# Tuning an antibody against an HTH merR-type domain-containing protein

The target is a bacterial HTH merR-type domain-containing protein.

Target sequence: MHVQNYTPGEILEKVGKGLNRDKLAYFVREGYLQPQKVQRGGQVYKYYLESDLWILDRAMMYMEKYQTRPRAAFERARQEFQQTELKLE

Starting antibody Fv, with the heavy chain (HC) and light chain (LC) each numbered sequentially: VH: EVQLVESGGDLVKPGGSLKLSCAASGFRFSFYGMSWVRQTPDKRLEWVATIGWWIGSTYYPDSVKGRFTISRDNAKNTLYLQMSSLKSEDSAMYYCARDSDDADFALAYWGQGTLVTVSA VL: DIVMTQSPSSLTVTAGEKVTMSCTSSQSLYLDFFRKNALTWYQQKPGQPPKVLIYWASTRASGVPDRFTGSGSGTDFTLTISSVQAEDLAVYYCQNWANNKYTFGGGTKLELK

Computed backbone of the complex, before any changes:
Amino acid sequence: MHVQNYTPGEILEKVGKGLNRDKLAYFVREGYLQPQKVQRGGQVYKYYLESDLWILDRAMMYMEKYQTRPRAAFERARQEFQQTELKLE
Amino acid sequence: EVQLVESGGDLVKPGGSLKLSCAASGFRFSFYGMSWVRQTPDKRLEWVATIGWWIGSTYYPDSVKGRFTISRDNAKNTLYLQMSSLKSEDSAMYYCARDSDDADFALAYWGQGTLVTVSA
Amino acid sequence: DIVMTQSPSSLTVTAGEKVTMSCTSSQSLYLDFFRKNALTWYQQKPGQPPKVLIYWASTRASGVPDRFTGSGSGTDFTLTISSVQAEDLAVYYCQNWANNKYTFGGGTKLELK
Repeated sequence: MHVQNYTPGEILEKVGKGLNRDKLAYFVREGYLQPQKVQRGGQVYKYYLESDLWILDRAMMYMEKYQTRPRAAFERARQEFQQTELKLE
Repeated sequence: EVQLVESGGDLVKPGGSLKLSCAASGFRFSFYGMSWVRQTPDKRLEWVATIGWWIGSTYYPDSVKGRFTISRDNAKNTLYLQMSSLKSEDSAMYYCARDSDDADFALAYWGQGTLVTVSA
Repeated sequence: DIVMTQSPSSLTVTAGEKVTMSCTSSQSLYLDFFRKNALTWYQQKPGQPPKVLIYWASTRASGVPDRFTGSGSGTDFTLTISSVQAEDLAVYYCQNWANNKYTFGGGTKLELK
């Protein structure tokens, strides 16, 4: 498997100050992040891709640096990710 | 329904101190930046303080920096403004205001205000 | 610090008239990160707190009638009411955000004859 998947706990460990479980859940509820959902043994688990981590890290930096609300921060981060991805193709 | 209810306004003497409170309800308090804005008797609006939601950064205009302290208690859904070294020019109606959801740097919801009068 | 100047300080008009008021700033309000101007218009009716009408200079807030139009960029901004109605009697304030500070204009009071 070439793609690194992260649990919610791993995301919280990898990203800097300001993020907690409530804020991460908020971003998912509002649609700013759309983790993969996998059902196992009657439970639903959430996994994040490397691209989700990249976008989240940039959005958090923008929210801190520019005092923006999440929508503007995530929109900018996704736009930048798409531009970076197009250059690599 | 979003509600913001200010309290603690009073008559105080110059040099005195006062602590204002803003009780918030109808939304997830911890997900929004909060501000204090005052309106002087001549109806001019003046921003007084902001506290962020992300890491709790605080911001003040020079006119109150060092004299006023904004704080929040997310467990009690309450915003505070501690005022000290009060001057007559601090007399105003003090509003508590909440960030918008998507309109960055617009204050979407305001309380009804609490009156502060600084007079000798 | 940024200085916000609103003109005129007051207007008296007849219902149905077009009204234009201006807001100017001492520095550009264009924010590179957002590619937009950080200029908000508020309406304050008697006995009420301010209410957002327009944000990002020209975007109407939810529930605001089409007769309200914000325009301008950089340092010069205009609020237009295409046909004033009785419920539009208020003081209108512009507000910017720059350098982690909010600044309000002095307001324009709108009255009907």

Every structure and change in binding described here is predicted, not measured.

## 1. HC G33L and HC S100N

With HC G33L in CDR-H1 and HC S100N in CDR-H3, the candidate is a far poorer predicted binder than the starting design, which remains the baseline. Originally, HC G33 just grazes target R69, while HC S100 hydrogen-bonds to that arginine through its backbone. The candidate has no reliable placement on the target, so its new contacts are unknown. Larger side chains may crowd the arginine, but neither mutation can be singled out.

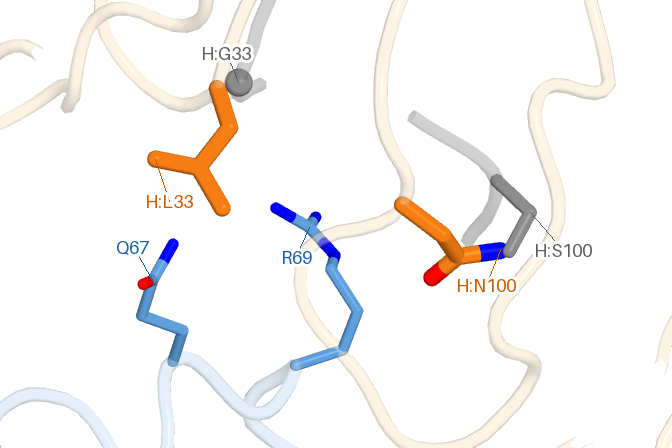
HC G33L and HC S100N are overlaid on the baseline pose near target Q67 and R69, with old side chains gray, new ones orange and target residues blue. Throughout, dashed lines are the polar contacts of just the one model drawn; a bond that most other predictions lack is treated as absent in the text.

## 2. HC F31W, HC Y32R and LC F33W

Combining HC F31W and HC Y32R in CDR-H1 with LC F33W in CDR-L1 is far inferior by the score. In the baseline, HC F31 rests against target D22, K23 and Y26, HC Y32 against target R69, and LC F33 against target Y62, Y66 and R76. No trustworthy complex emerges after the change. The tryptophans may be too bulky, or the new arginine may repel target R69.

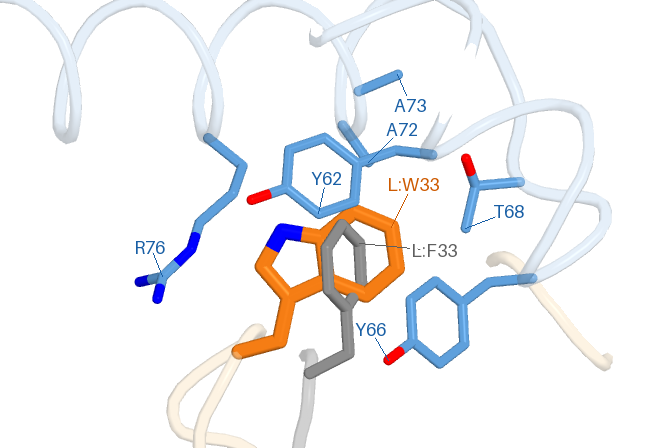
LC F33W is shown with target Y62, Y66, A72 and R76.

## 3. HC D102S and LC N100G

HC D102S in CDR-H3, paired with LC N100G in CDR-L3, gives a much poorer predicted binder. HC D102 packs against target R71 and forms a salt bridge with it, whereas LC N100 only brushes target Q67. The candidate's binding position is uncertain. Serine cannot supply the charge, and glycine may loosen its loop, but this pairing cannot separate the effects.

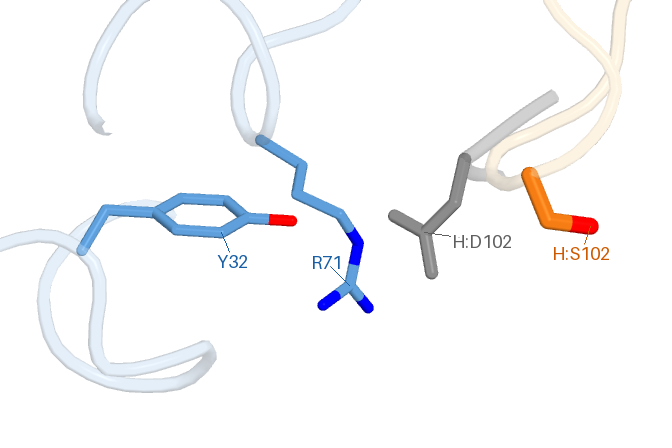
HC D102S appears beside target Y32 and R71.

## 4. HC F31L, HC Y59H and HC S100T

This candidate carries HC F31L in CDR-H1, HC Y59H in CDR-H2 and HC S100T in CDR-H3, and by the score it is greatly inferior. It alters the ring lying against target D22, K23 and Y26, the tyrosine contacting target Q67, and the serine whose backbone bonds to target R69. Leucine lacks a flat aromatic face and branched threonine could strain the loop, though without a dependable structure these remain guesses.

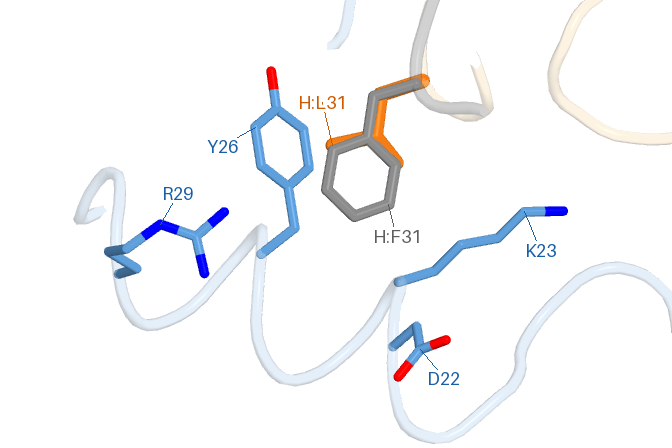
HC F31L is drawn with target D22, K23, Y26 and R29.

## 5. HC W54E and HC D99E

A far poorer predicted binder results from HC W54E in CDR-H2 and HC D99E in CDR-H3. HC W54 covers a largely nonpolar patch that includes target L19, F27, M60 and M63, and HC D99 lies against target R69. The candidate cannot be placed with confidence. Burying a charge on that patch would plausibly be costly, though the longer side chain at HC position 99 may also contribute.

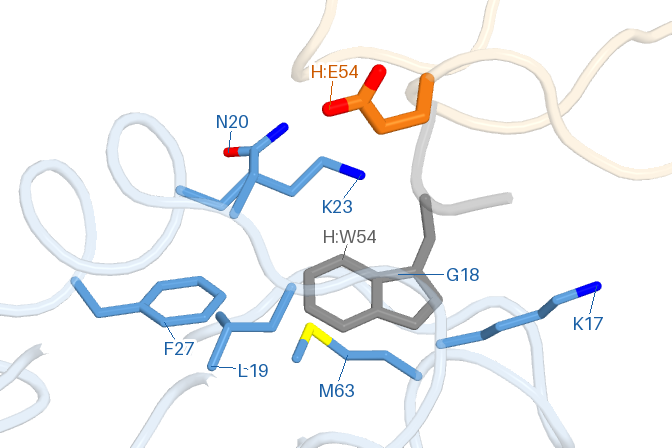
HC W54E is superimposed on the baseline pose among target L19, K23, F27 and M63.

## 6. HC W54R, HC F105N and LC F34W

Together, HC W54R in CDR-H2, HC F105N in CDR-H3 and LC F34W in CDR-L1 are far inferior by the score. The baseline sets HC W54 on the nonpolar patch, HC F105 against target Q67, and LC F34 against target T68 and A72. No convincing arrangement is found for the candidate. Both charges at HC position 54 now accompany a large loss, which suggests a preference for nonpolar side chains, although neither is tested alone.

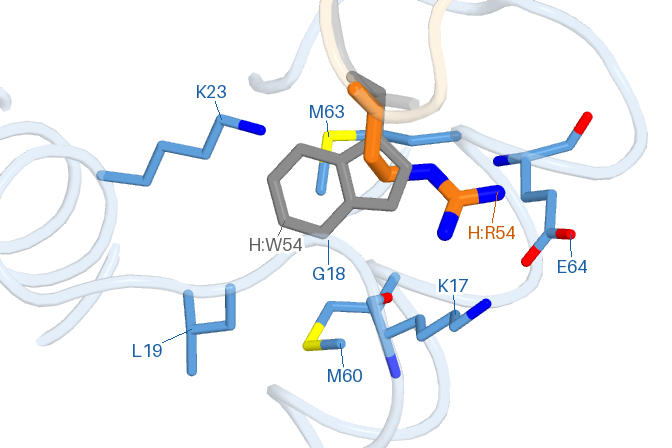
HC W54R is laid over the baseline pose near target K23, M60, M63 and E64.

## 7. HC D102S

On its own, HC D102S makes a much poorer predicted binder. It removes the CDR-H3 carboxylate that pairs with target R71, and the complex is no longer modelled reliably. This mutation is thus enough to cause a loss like that of candidate 3 without LC N100G. The salt bridge is probably an anchor that a short, neutral hydroxyl side chain cannot replace.

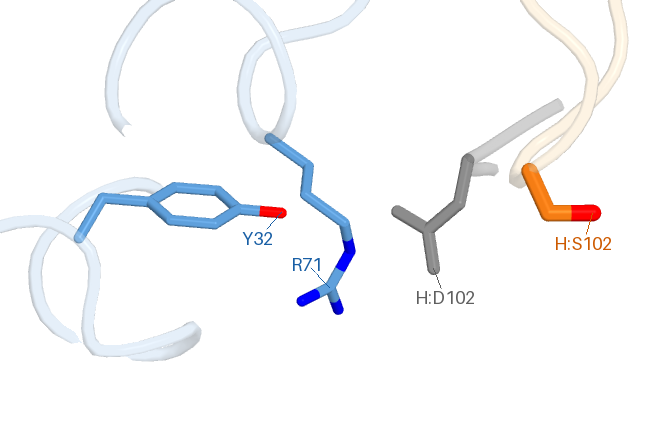
Target Y32 and R71 are shown around HC D102S.

## 8. HC D104S

By the score, HC D104S in CDR-H3 is far inferior to the baseline. The aspartate nestles against target T68 and R69, hydrogen-bonding to the threonine and to the arginine's backbone. With serine, no dependable binding position is found. A carboxylate can accept hydrogen bonds from different directions at once, and serine probably lacks the reach and geometry to do the same.

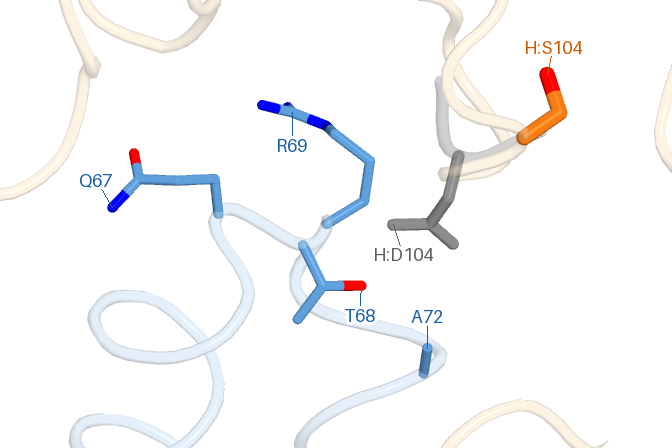
HC D104S is shown with target Q67, T68, R69 and A72.

## 9. LC R35K

LC R35K in CDR-L1 leaves predicted binding about level and is not kept. The arginine sits near the like-charged target R76, while the lysine makes no lasting contact with the target. Since the mutation retains the positive charge and adds no interaction, it plausibly changes little.

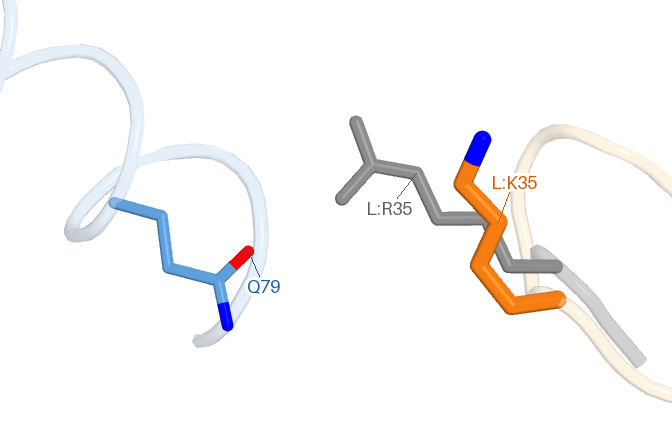
LC R35K is drawn with target Q79.

## 10. HC Y59F

HC Y59F in CDR-H2 yields a better predicted binder, which becomes the baseline. Tyrosine both packs against target Q67 and hydrogen-bonds to it, and phenylalanine keeps only the packing. The contacts alone do not explain the gain. One possibility is that the hydroxyl's bond does not repay the cost of pulling it out of water.

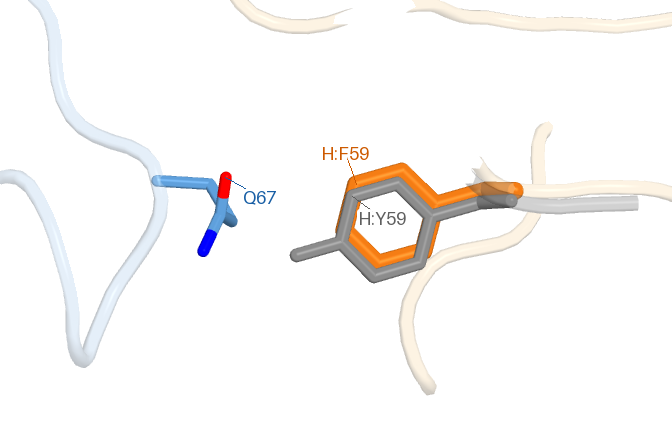
HC Y59F appears next to target Q67.

## 11. HC R28D and HC F105Y

Adding HC R28D in CDR-H1 and HC F105Y in CDR-H3 is superior by the score, and both join HC Y59F in the baseline. HC R28 holds a positive charge near target R29, and aspartate turns that likely repulsion into a salt bridge. HC F105 leans on target Q67, whereas tyrosine hydrogen-bonds to the backbone of target Y66. Both changes make chemical sense, but their shares of the gain are unknown.

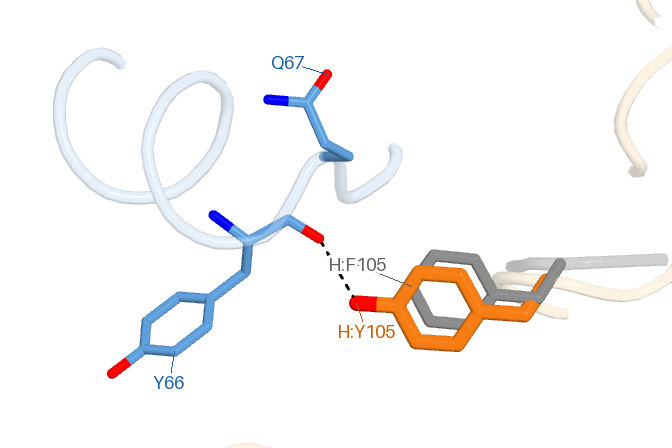
HC F105Y is shown beside target Y66 and Q67.

## 12. HC F31I

With HC F31I in CDR-H1, the candidate is a far poorer predicted binder than the new baseline. Phenylalanine lies against target D22, K23 and Y26 while its backbone hydrogen-bonds to target R69. The isoleucine version has no reliable placement. Hydrophobicity alone therefore seems insufficient here, and the shape of the ring probably matters.

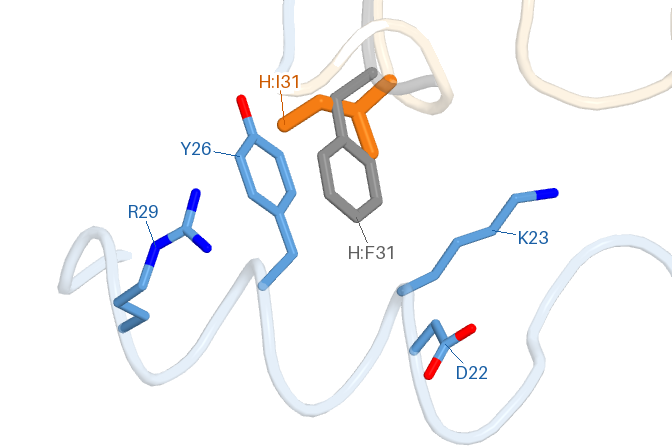
HC F31I is overlaid on the baseline pose with target D22, K23, Y26 and R29.

## 13. HC Y32L and HC D101H

The pairing of HC Y32L in CDR-H1 and HC D101H in CDR-H3 is greatly inferior by the score. Both original residues engage target R69, the tyrosine by packing and the aspartate through its backbone. The new complex is too uncertain to interpret. Losing an aromatic ring or a nearby negative charge could make the site less welcoming to arginine.

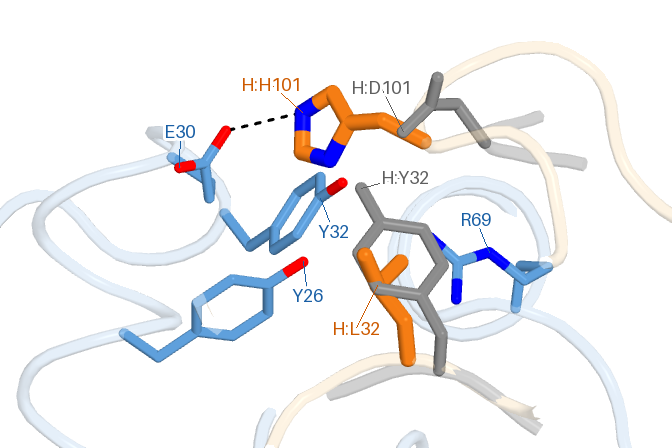
HC D101H and HC Y32L are drawn with target Y26, E30, Y32 and R69.

## 14. HC F31K

HC F31K produces a much poorer predicted binder. A flexible, charged chain replaces the ring that rests on target D22, K23 and Y26, and no credible bound structure remains. Lysine might in principle pair with target D22, but it would also sit near target K23 and probably cannot reproduce the ring's packing.

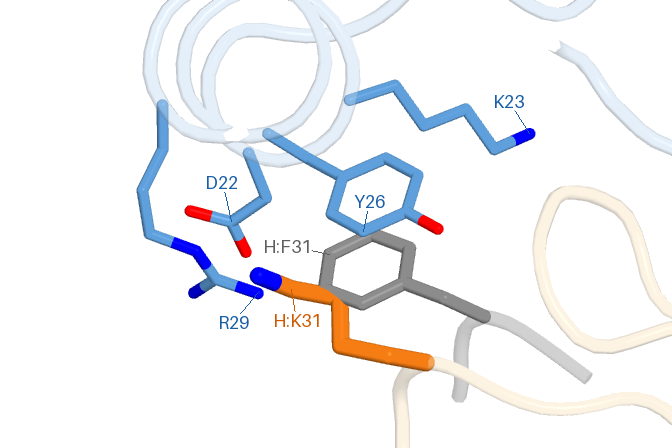
HC F31K is placed on the baseline pose near target D22, K23, Y26 and R29.

## 15. HC F31V

The HC F31V candidate is far inferior by the score. Its position on the target is unresolved, and valine is probably too short to span target D22, K23 and Y26 as phenylalanine does. Isoleucine, lysine and valine each fare badly alone, as do leucine and tryptophan in combinations, suggesting that this site favors both the size and the flatness of a phenyl ring.

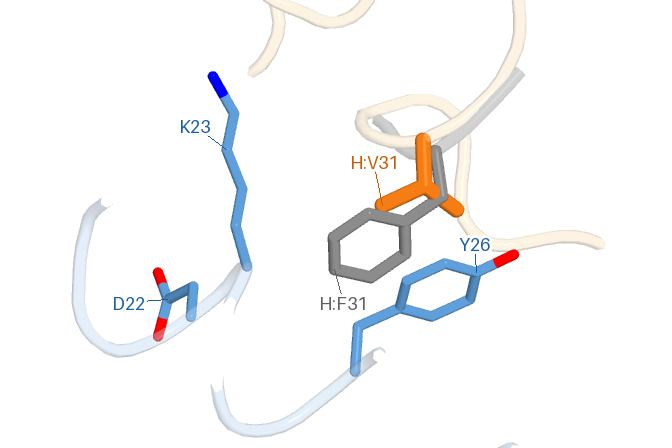
Target D22, K23 and Y26 are shown with HC F31V.

## 16. HC D104Y and LC W97Y

HC D104Y in CDR-H3 with LC W97Y in CDR-L3 makes a poorer predicted binder, so the baseline stands. HC Y104 packs against target R69 and A72 and bonds to the latter's backbone, but gives up the aspartate's hydrogen bonds to target T68 and the R69 backbone. LC Y97 hardly reaches target Q67, against which the tryptophan rests.

Nearby, HC D101 gains a salt bridge with target R69, while HC S100 loses its backbone bond to that residue and HC D102 its packing on target R71. The new contacts apparently fail to compensate for the old, though either mutation could be responsible.

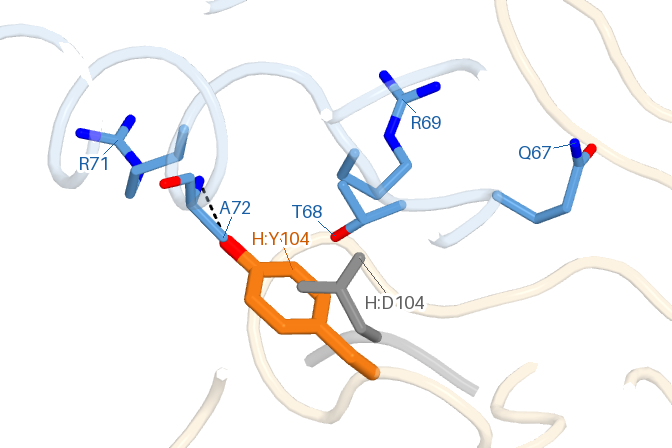
HC D104Y appears among target Q67, T68, R69, R71 and A72.

## 17. HC W54I, LC F34H and LC A61Y

With HC W54I in CDR-H2, LC F34H in CDR-L1 and LC A61Y in CDR-L2, the candidate is a far better predicted binder and becomes the baseline. Isoleucine covers less of the target than tryptophan but keeps the nonpolar packing on target M60 and M63. The backbone hydrogen bond to target K23 passes from HC position 54 to HC W53, and HC S57 gains a hydrogen bond to target E64.

LC H34 trades phenylalanine's packing on target A72 for a hydrogen bond to target T68. LC position 61 has no stable target contact before or after, so contacts reveal no role for it. A smaller residue may let CDR-H2 settle more favorably, but no single mutation can take the credit.

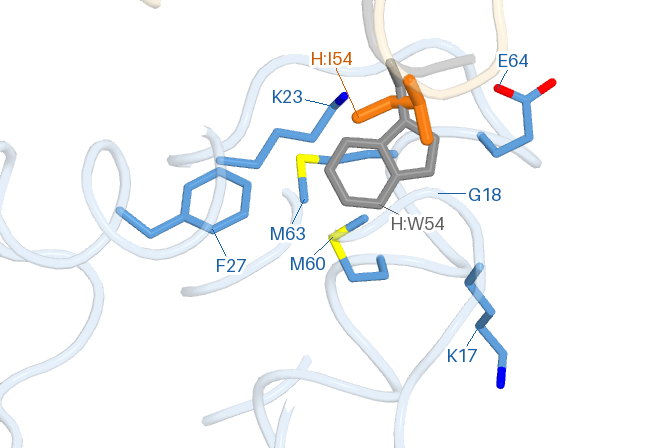
HC W54I is shown with target K23, F27, M60, M63 and E64.

## The resulting design

Candidate 17 is the best overall and a far better predicted binder than the starting design, with a confidently modelled interface. It carries HC R28D, HC W54I, HC Y59F, HC F105Y, LC F34H and LC A61Y.

Final sequence: VH: EVQLVESGGDLVKPGGSLKLSCAASGFDFSFYGMSWVRQTPDKRLEWVATIGWIIGSTFYPDSVKGRFTISRDNAKNTLYLQMSSLKSEDSAMYYCARDSDDADYALAYWGQGTLVTVSA VL: DIVMTQSPSSLTVTAGEKVTMSCTSSQSLYLDFHRKNALTWYQQKPGQPPKVLIYWASTRYSGVPDRFTGSGSGTDFTLTISSVQAEDLAVYYCQNWANNKYTFGGGTKLELK

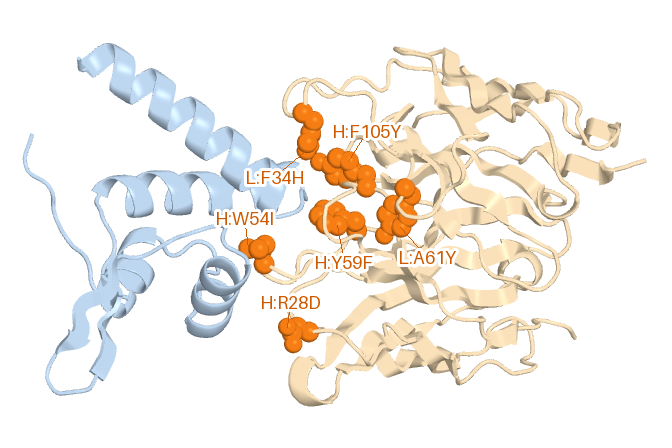
The whole final complex shows the target in pale blue and the antibody in pale orange, with side chains that differ from the start as orange spheres.

## What this target wants from a binder

The predictions most clearly favor keeping HC F31 against target D22, K23 and Y26, HC D102 paired with target R71, and HC D104 bonded to target T68 and the R69 backbone. A single mutation at any of these positions can cause a large predicted loss. Target R69 is also held by HC Y32 and the backbones of HC F31, S100 and D101, while LC F33 covers target Y62, Y66 and R76. Apart from HC F31, these residues change only in combinations, so the case for preserving each is weaker.

Around this core, the predictions prefer phenylalanine to tyrosine at HC position 59, against target Q67. Combined mutations also support an acid at HC position 28 facing target R29, a medium-sized nonpolar residue at HC position 54 on target M60 and M63, and hydrogen-bonding rings at HC position 105 and LC position 34, reaching the target Y66 backbone and target T68 respectively.

The predictions argue against replacing the HC F31 ring or removing the carboxylates of HC D102 and D104. More tentatively, they disfavor a charge at HC position 54 and extra bulk close to target R69.